Researcher: The target is an FHA domain-containing protein from Microbacteriaceae, possibly just one domain of it. The site spans several strands and neighbouring loops, and the binder is a 124-residue nanobody.

Target: MRLPPAPVSYAIRIGSGDDIPLDVPVLLGRRPTVRGLDSGVAPRLLPVPSPTQEVSGTHLRIEQSGDAAVVTDLRSTNGTVVLRPGAQAVQLRPGESAVVLAGTVVEIGDGNIIEIIAAPIGDRREEGPE

Starting binder: QVQLVESGGGLVQAGGSLRLSCAASRRTDDLRTVAWFRQAPGKEREFVAKIFWIGGSTTYGDSVKGRFTISRDKGKNTVYLQMDSLKPEDTAVYYCAARGLSYISPSYDDYNYWGQGTQVTVSS

The two are predicted to dock like this:
């Protein structure tokens, strides 16, 4: 296989915050750490508010794998809920991964809602007319 | 869809105990959390306790911590609130509330199913 990865770029949005690209894996939690995780690329650590401690320290990983966004519950205490567009919500089993689509909503406790966002990689910006 | 029916309210003396039940009937939605709230006359609604349906984790309001215990029986689709060492300040209408898995809200106090409430009165 000599073709580049697909042209789709995934990001996440936590609550009403800015889009965060999935150029590296992200770890979300109350106090996320990389200990015990085997990744070739240093992940982005994204702490979220958890005033009633419903969110685990390191709760979930979100990453881009080719054309897909992948959500992995990292054996959280209270679980990771995934709501794909047009589908019924499911709660991931401990340690479970799920392939998700743009428009998917993820809920992990204490009102923390993460939206999966995708956009085609724009080719017009790569070629400036001169 | 979920319908919630509370029972077990009543009049009890200070220092006594009472157990509330919340039966979740007509369940076509999976549950995320079930909670108890209470409201005394002239006061805002107060969080009492919650339990995550699948994981079983519990959280308590500061005013009831150590005296109240929330639990659930998945086989009976029922949540319980064991209330011990009751005080006159615990007098209120107690409401059961539930959040379905598909009810996604940024507010952690936002529940899409509510019971009618049950009166608890603690005499001095």
């Amino acid at each position: 296989m000599r073709l580049p990865p697909a042209p789709v770029s995934y990001a996440i949005r936590i609550g009403s915050g800015d889009d965060i690209p999935l150029d590296v894996p992200v770890l979300l939690g109350r106090r996320p750490t990389v200990r015990g995780l085997d990744s070739g690329v240093a992940p982005r650590l994204l702490p979220v508010p958890s005033p009633t401690q419903e969110v685990s320290g390191t709760h979930l990983r979100i990453e881009q794998s080719g054309d897909a966004a992948v959500v992995t519950d990292l054996r959280s205490t209270n679980g990771t809920v995934v709501l794909r567009p047009g589908a019924q919500a499911v709660q991931l089993r401990p340690g479970e991964s799920a392939v998700v689509l743009a428009g998917t909503v993820v809920e992990i406790g204490d009102g923390n809602i993460i939206e999966i966002i995708a956009a085609p990689i724009g080719d017009r910006r790569e070629e400036g007319p001169e | 869809q979920v319908q919630l029916v509370e029972s077990g309210g009543g009049l009890v003396q200070a220092g006594g105990s009472l157990r509330l039940s919340c039966a979740a009937s007509r369940r076509t939605d999976d549950l995320r959390t079930v909670a108890w709230f209470r409201q005394a006359p002239g006061k805002e609604r107060e969080f009492v306790a919650k339990i995550f349906w699948i994981g079983g984790s519990t959280t308590y309001g500061d005013s009831v911590k150590g005296r109240f215990t929330i639990s659930r029986d998945k086989g009976k689709n029922t949540v319980y609130l064991q209330m011990d060492s009751l005080k006159p300040e615990d007098t209120a209408v107690y409401y059961c509330a539930a959040r379905g898995l598909s009810y996604i809200s940024p507010s952690y106090d936002d529940y899409n199913y509510w019971g009618q409430g049950t009166q608890v009165t603690v005499s001095s």

Numbering runs sequentially along each chain, with no antibody scheme. What does the starting interface look like?

Modeller: All structures and binding outcomes here are computed estimates, and none has been measured. In the binder's CDR1, R32 forms a salt bridge with target E107, lies against V81, and hydrogen-bonds to Q91 and the backbone of N78 and G79. In CDR2, K50 pairs with target E54, F52 rests on target E54 and N78, I54 meets target Q91, and S57 hydrogen-bonds to target N78.

In CDR3, L101 covers target A89, V90 and Q91, while S102 hydrogen-bonds to the target's A89 backbone. Binder I104 sits against target V105, E107 and I113, P106 against target I113, and Y108 against target D110. This is our first working design.

Researcher: Is changing the binder by R32K and K50F an upgrade for binding?

Modeller: No, it's predicted to be a large downgrade, with no reliable placement on the target. Lysine keeps the charge at 32 but lacks arginine's branched set of hydrogen-bond donors, and phenylalanine cannot form a salt bridge with target E54. Either loss could matter.

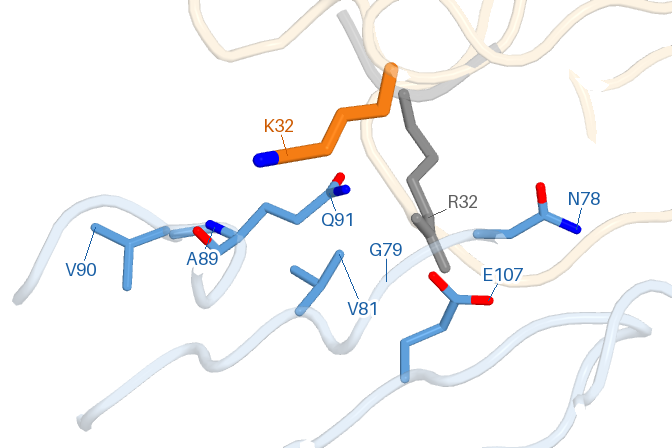
R32K is overlaid on the earlier pose near target N78, Q91 and E107, with the old side chain gray, the new one orange and target residues blue. In every panel, a dashed line is a polar contact in that particular model; the discussion ignores those that don't recur across predictions.

Researcher: Predict the consequence of R32K, S102R and P106G for target engagement.

Modeller: Probably much weaker engagement, and the pose is uncertain. Besides replacing the arginine at 32, this design puts a long side chain where serine meets the target's A89 backbone and removes the proline ring from beside target I113.

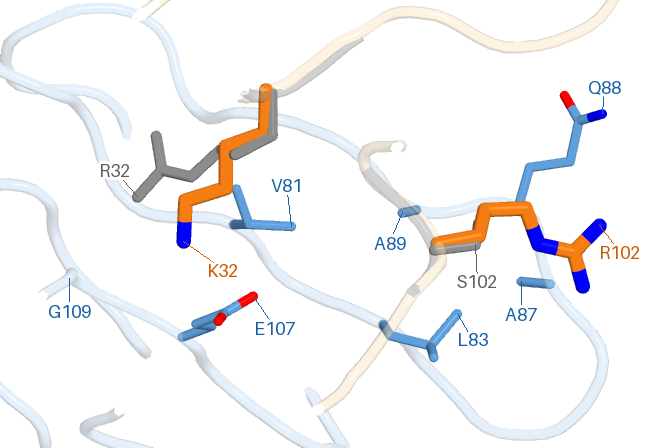
R32K and S102R are shown with target V81, A89 and E107.

Researcher: Do F52R and S57T give better affinity than the working design has?

Modeller: No, poorer predicted affinity. Binder R52 adds a salt bridge with target E54, and T57 touches that glutamate while keeping the bond to target N78. However, binder R32 loses its contacts with target V81, Q91 and the N78 backbone, which may outweigh those gains.

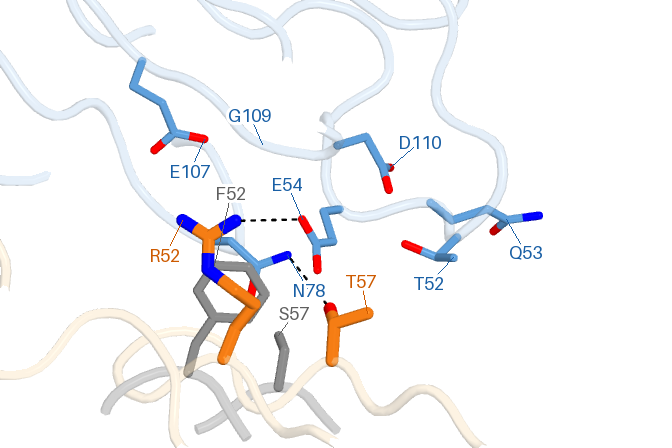
F52R and S57T are shown with target E54 and N78.

Researcher: Would the S57V variant be preferred for engaging the target?

Modeller: No; neither is predicted to bind better. Valine gives up the hydrogen bond to target N78 and leans on T77, while binder Y108 gains contact with target T52. The hydroxyl seems dispensable, but the working design keeps its serine.

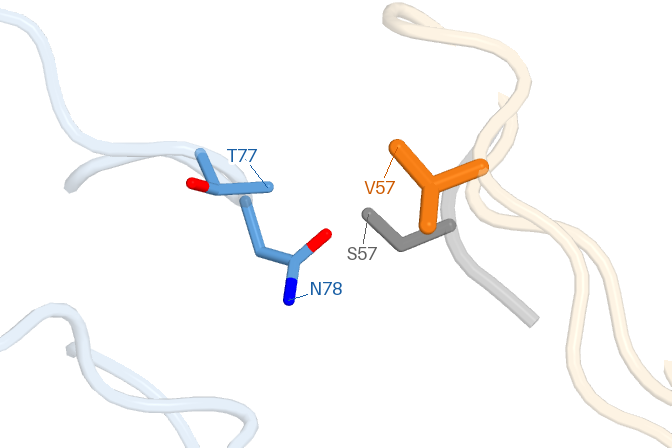
S57V is shown beside target T77 and N78.

Researcher: Tell me whether K50S affects binding.

Modeller: It seems to: predicted binding weakens. Lysine reaches target E54 and pairs with its charge, whereas the short, neutral serine makes no lasting contact. As a lone change, this suggests that the reach and charge at 50 matter.

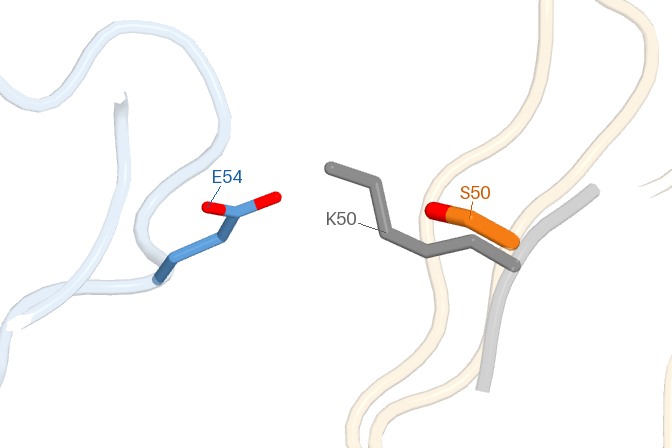
K50S is shown beside target E54.

Researcher: Is binding impaired by R32A with F52L?

Modeller: Yes, heavily impaired in the prediction. Alanine still touches target E107 but offers none of arginine's polar bonds, and leucine only grazes target E54 and N78. The binder shifts, bringing its K50 to target T52 and D110 and its I54 to target V81, apparently without making up the loss.

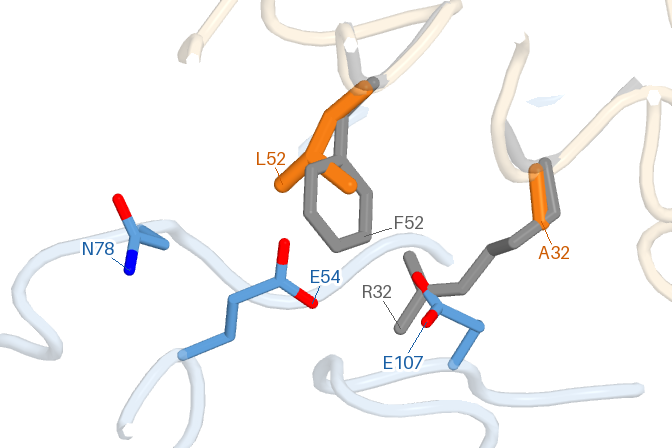
R32A and F52L are shown near target E54, N78 and E107, with the old binder overlaid on the new pose.

Researcher: Is R32Y with F52T an upgrade over the working design?

Modeller: No, it's a predicted downgrade. Tyrosine lies against target V81 and G109, and threonine adds a hydrogen bond to target N78. Binder R99 takes up a salt bridge with target E107, so pairing that charge may not be enough to replace R32 and its hydrogen bonds.

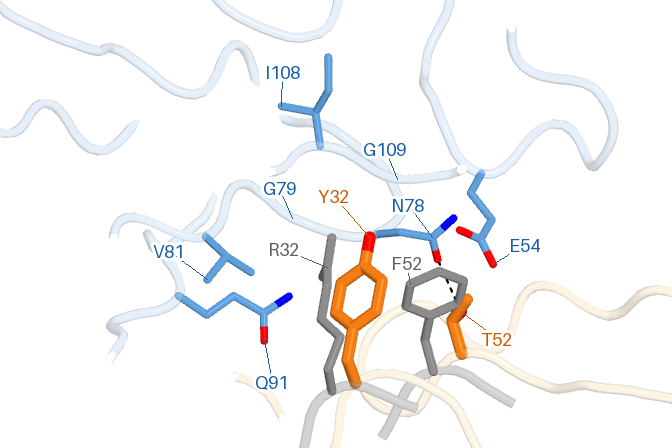
R32Y and F52T are shown with target E54, N78, V81 and G109.

Researcher: What do you expect S102Y and S105G to do to engagement?

Modeller: Probably weaker engagement. Tyrosine loses the backbone hydrogen bond to target A89 and hardly meets that residue. Glycine gives up a faint contact with target G111 and I113 and might loosen CDR3, though the two effects can't be separated.

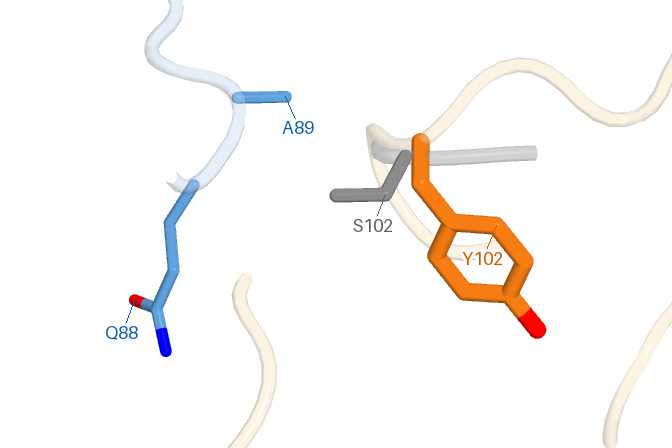
S102Y is shown beside target Q88 and A89.

Researcher: Do F52Q and P106A give this binder better affinity?

Modeller: No, about equal predicted affinity, so neither is kept. Glutamine stays against target E54 and N78 and hydrogen-bonds to the former, while binder K50 gains a bond to target T52. Alanine largely loses the contact with target I113. The effects may cancel, or each may be small.

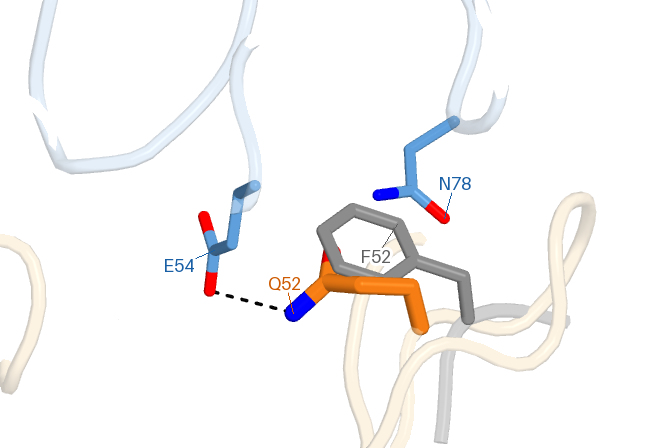
F52Q is shown with target E54 and N78.

Researcher: Would a variant with L101E, S102E and S105A be preferred?

Modeller: No, the working design is predicted to bind far better, and the variant has no dependable pose. Glutamates replace the residues lying along target A89 to Q91. Burying charge against that partly nonpolar stretch is plausibly costly.

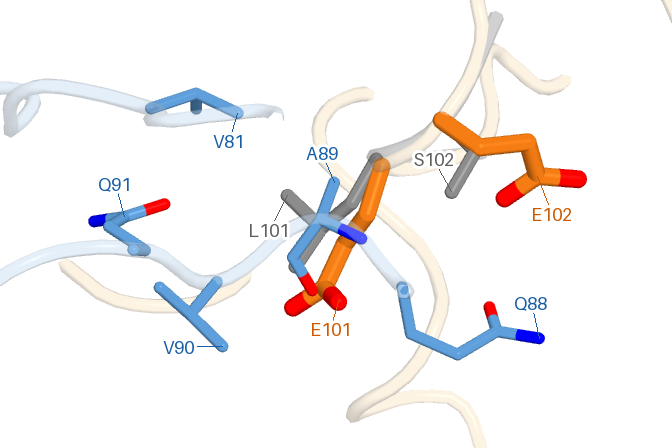
L101E and S102E are overlaid on the earlier pose near target A89, V90 and Q91.

Researcher: Tell me whether I54N with S105T affects binding.

Modeller: It seems to: predicted binding improves, and this becomes the working design. Asparagine keeps isoleucine's contact with target Q91 and adds a hydrogen bond, a natural match for a polar neighbour. Threonine, like serine, only skims target G111 and I113. The contacts point toward I54N, but neither change is tried alone.

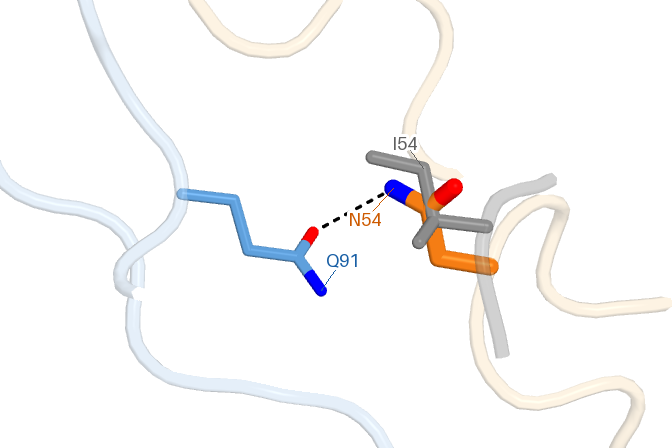
I54N is shown beside target Q91.

Researcher: Is binding impaired by F52Y, R99Y and Y108R?

Modeller: Yes, modelled binding is severely impaired. Binder Y52 gains a hydrogen bond to target E54, Y99 scarcely reaches target E107, and R108 meets target G111 instead of D110. Elsewhere, binder N54 loses target Q91 and L101 loses target V90, so the cost may be spread across the interface.

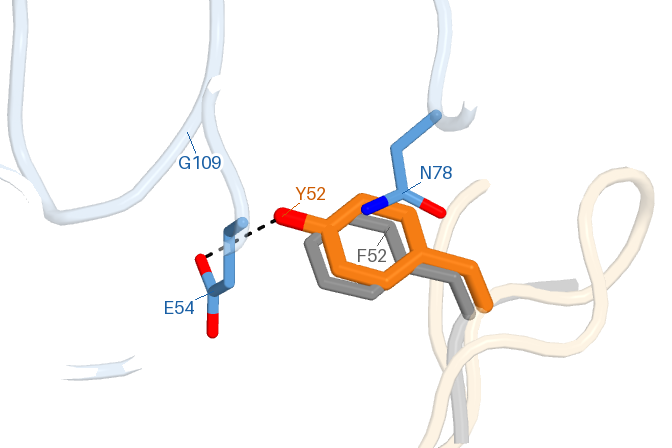
F52Y is shown with target E54, N78 and G109.

Researcher: Is Y108W an upgrade over the working design?

Modeller: Yes, it's a predicted upgrade, carried forward with I54N and S105T. Tyrosine rests on target D110, whereas tryptophan has no consistent target contact in this design. The contacts don't explain the gain.

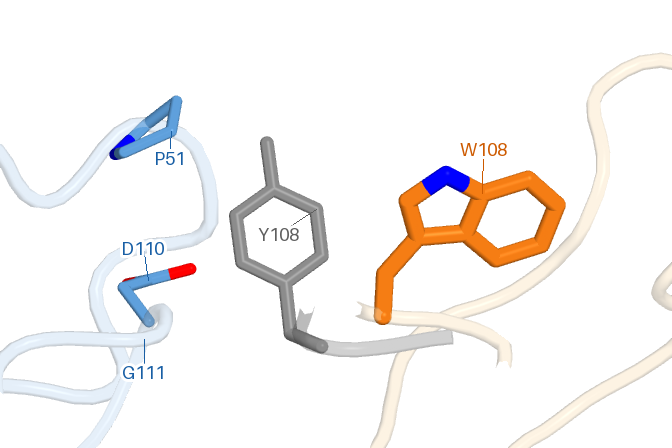
Y108W is shown near target P51, D110 and G111.

Researcher: Predict the consequence of R32T, K50H and S57Y for engagement.

Modeller: Probably far weaker engagement, with no clear binding position. Threonine and a mostly neutral histidine are unlikely to preserve the salt bridges to target E107 and E54, and tyrosine adds bulk near target N78.

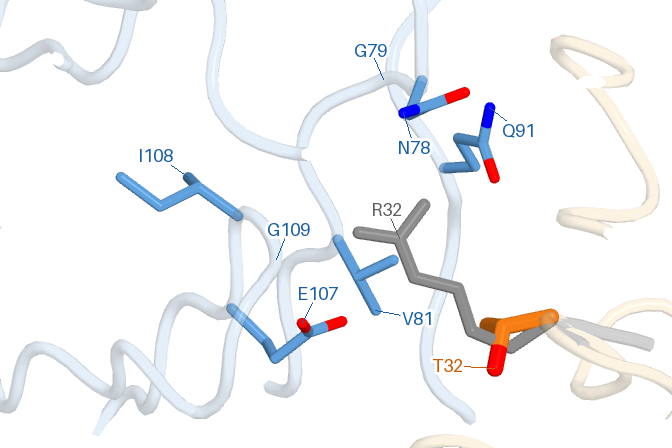
R32T is overlaid on the earlier pose near target N78, V81, Q91 and E107.

Researcher: Do F52P, L101V and P106L give better affinity than the working design has?

Modeller: No, much poorer predicted affinity, and the binder can't be placed with confidence. Proline may distort CDR2, valine has less reach across target V81 and A89 to Q91, and leucine replaces a rigid ring beside target I113. None can be singled out.

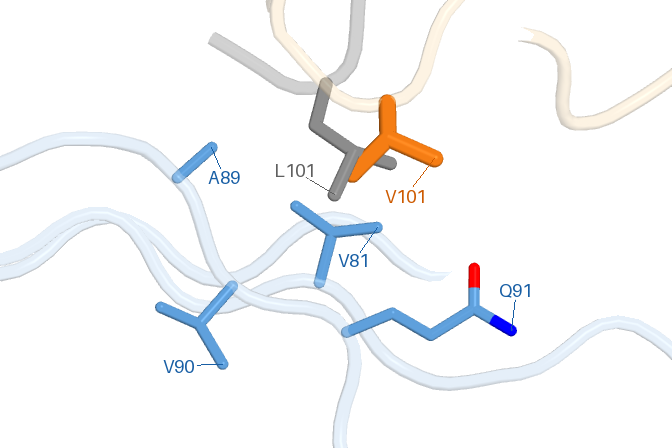
L101V is shown with target V81, A89, V90 and Q91.

Researcher: Would the variant with R32N, S102D and I104V be preferred?

Modeller: No, the working design is expected to bind far better. With no trustworthy pose, the reasons are inferred: asparagine cannot pair with the charge of target E107, aspartate brings negative charge to the target's A89 backbone, and valine offers less surface to target L83, V105 and I113.

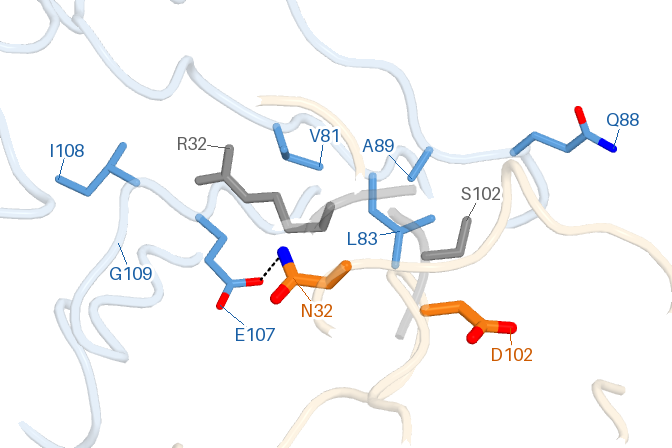
R32N and S102D are shown with target V81, A89 and E107.

Researcher: Tell me whether K50D, S57A and S102A affect binding.

Modeller: They seem to: predicted binding weakens sharply, leaving the pose unresolved. Aspartate may repel target E54, which lysine attracts, and the alanines remove the hydroxyls beside target N78 and A89.

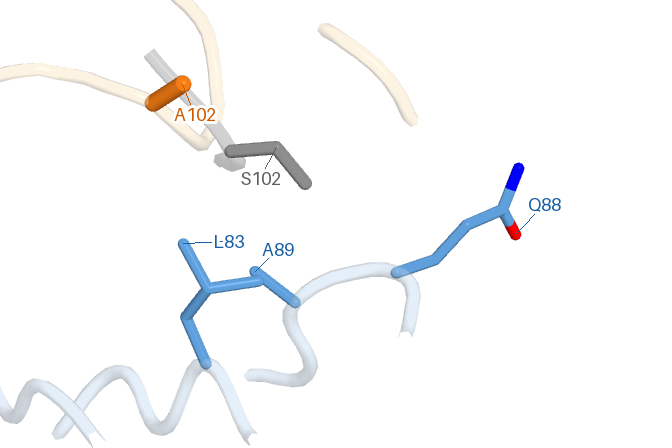
S102A is overlaid on the earlier pose near target L83, Q88 and A89.

Researcher: Is binding impaired by F52M, G55S and D109L?

Modeller: Not at all; it's predicted to be enhanced, and all three are kept. Methionine preserves contact with target E54 and N78, and serine hydrogen-bonds to that asparagine, which glycine only brushes. Binder position 109 makes no stable contact before or after. Binder K50 gains target T52 and R99 pairs with target E107, though I104 loses target L83. The added polar bonds may help, but the credit can't be divided.

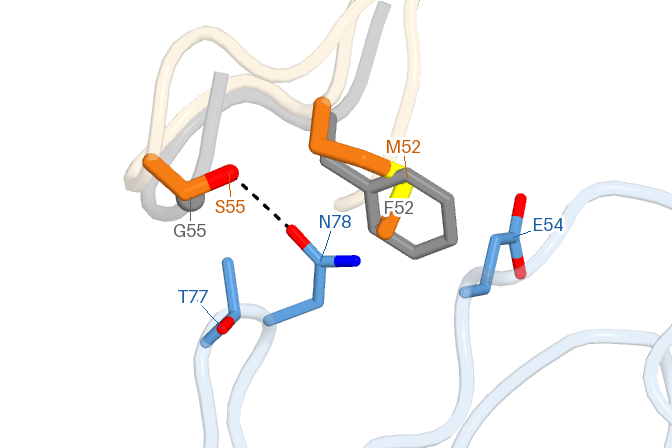
F52M and G55S are shown with target E54, T77 and N78.

Researcher: Which design comes out best overall?

Modeller: The one carrying F52M, I54N, G55S, S105T, Y108W and D109L. It is predicted to bind far better than the start, with a confidently modelled interface in which binder W108 now rests against target T52 and D110.

Final binder: QVQLVESGGGLVQAGGSLRLSCAASRRTDDLRTVAWFRQAPGKEREFVAKIMWNSGSTTYGDSVKGRFTISRDKGKNTVYLQMDSLKPEDTAVYYCAARGLSYITPSWLDYNYWGQGTQVTVSS

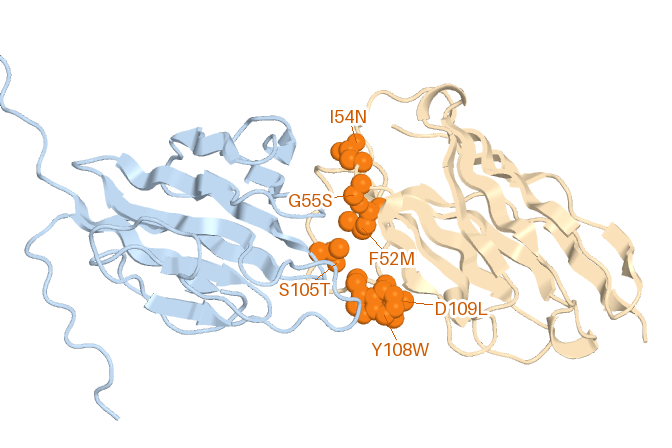
The whole final complex shows the target in pale blue and the binder in pale orange, with side chains that differ from the start as orange spheres.

Researcher: What does this target want from a binder?

Modeller: The predictions favor long, positive side chains facing its acidic residues: R32 for target E107 and the surrounding hydrogen bonds, and K50 for target E54 and D110. Only K50 is changed alone, but every design replacing R32 fares worse.

They also favor compact polar residues, with N54 at target Q91, S55 at target N78 and S102 at the target's A89 backbone. Nonpolar L101 and I104 suit the strand surface around target V90 and I113. Binder position 52 accommodates methionine, phenylalanine or glutamine in the combinations seen, 57 tolerates valine, and tryptophan is preferred to tyrosine at 108.

The predictions argue against shortening 32 or 50, placing acids at 101 or 102, and adding bulk at 102, although most of that evidence comes from combined changes. They also disfavor gaining one new bond at the expense of established contacts elsewhere.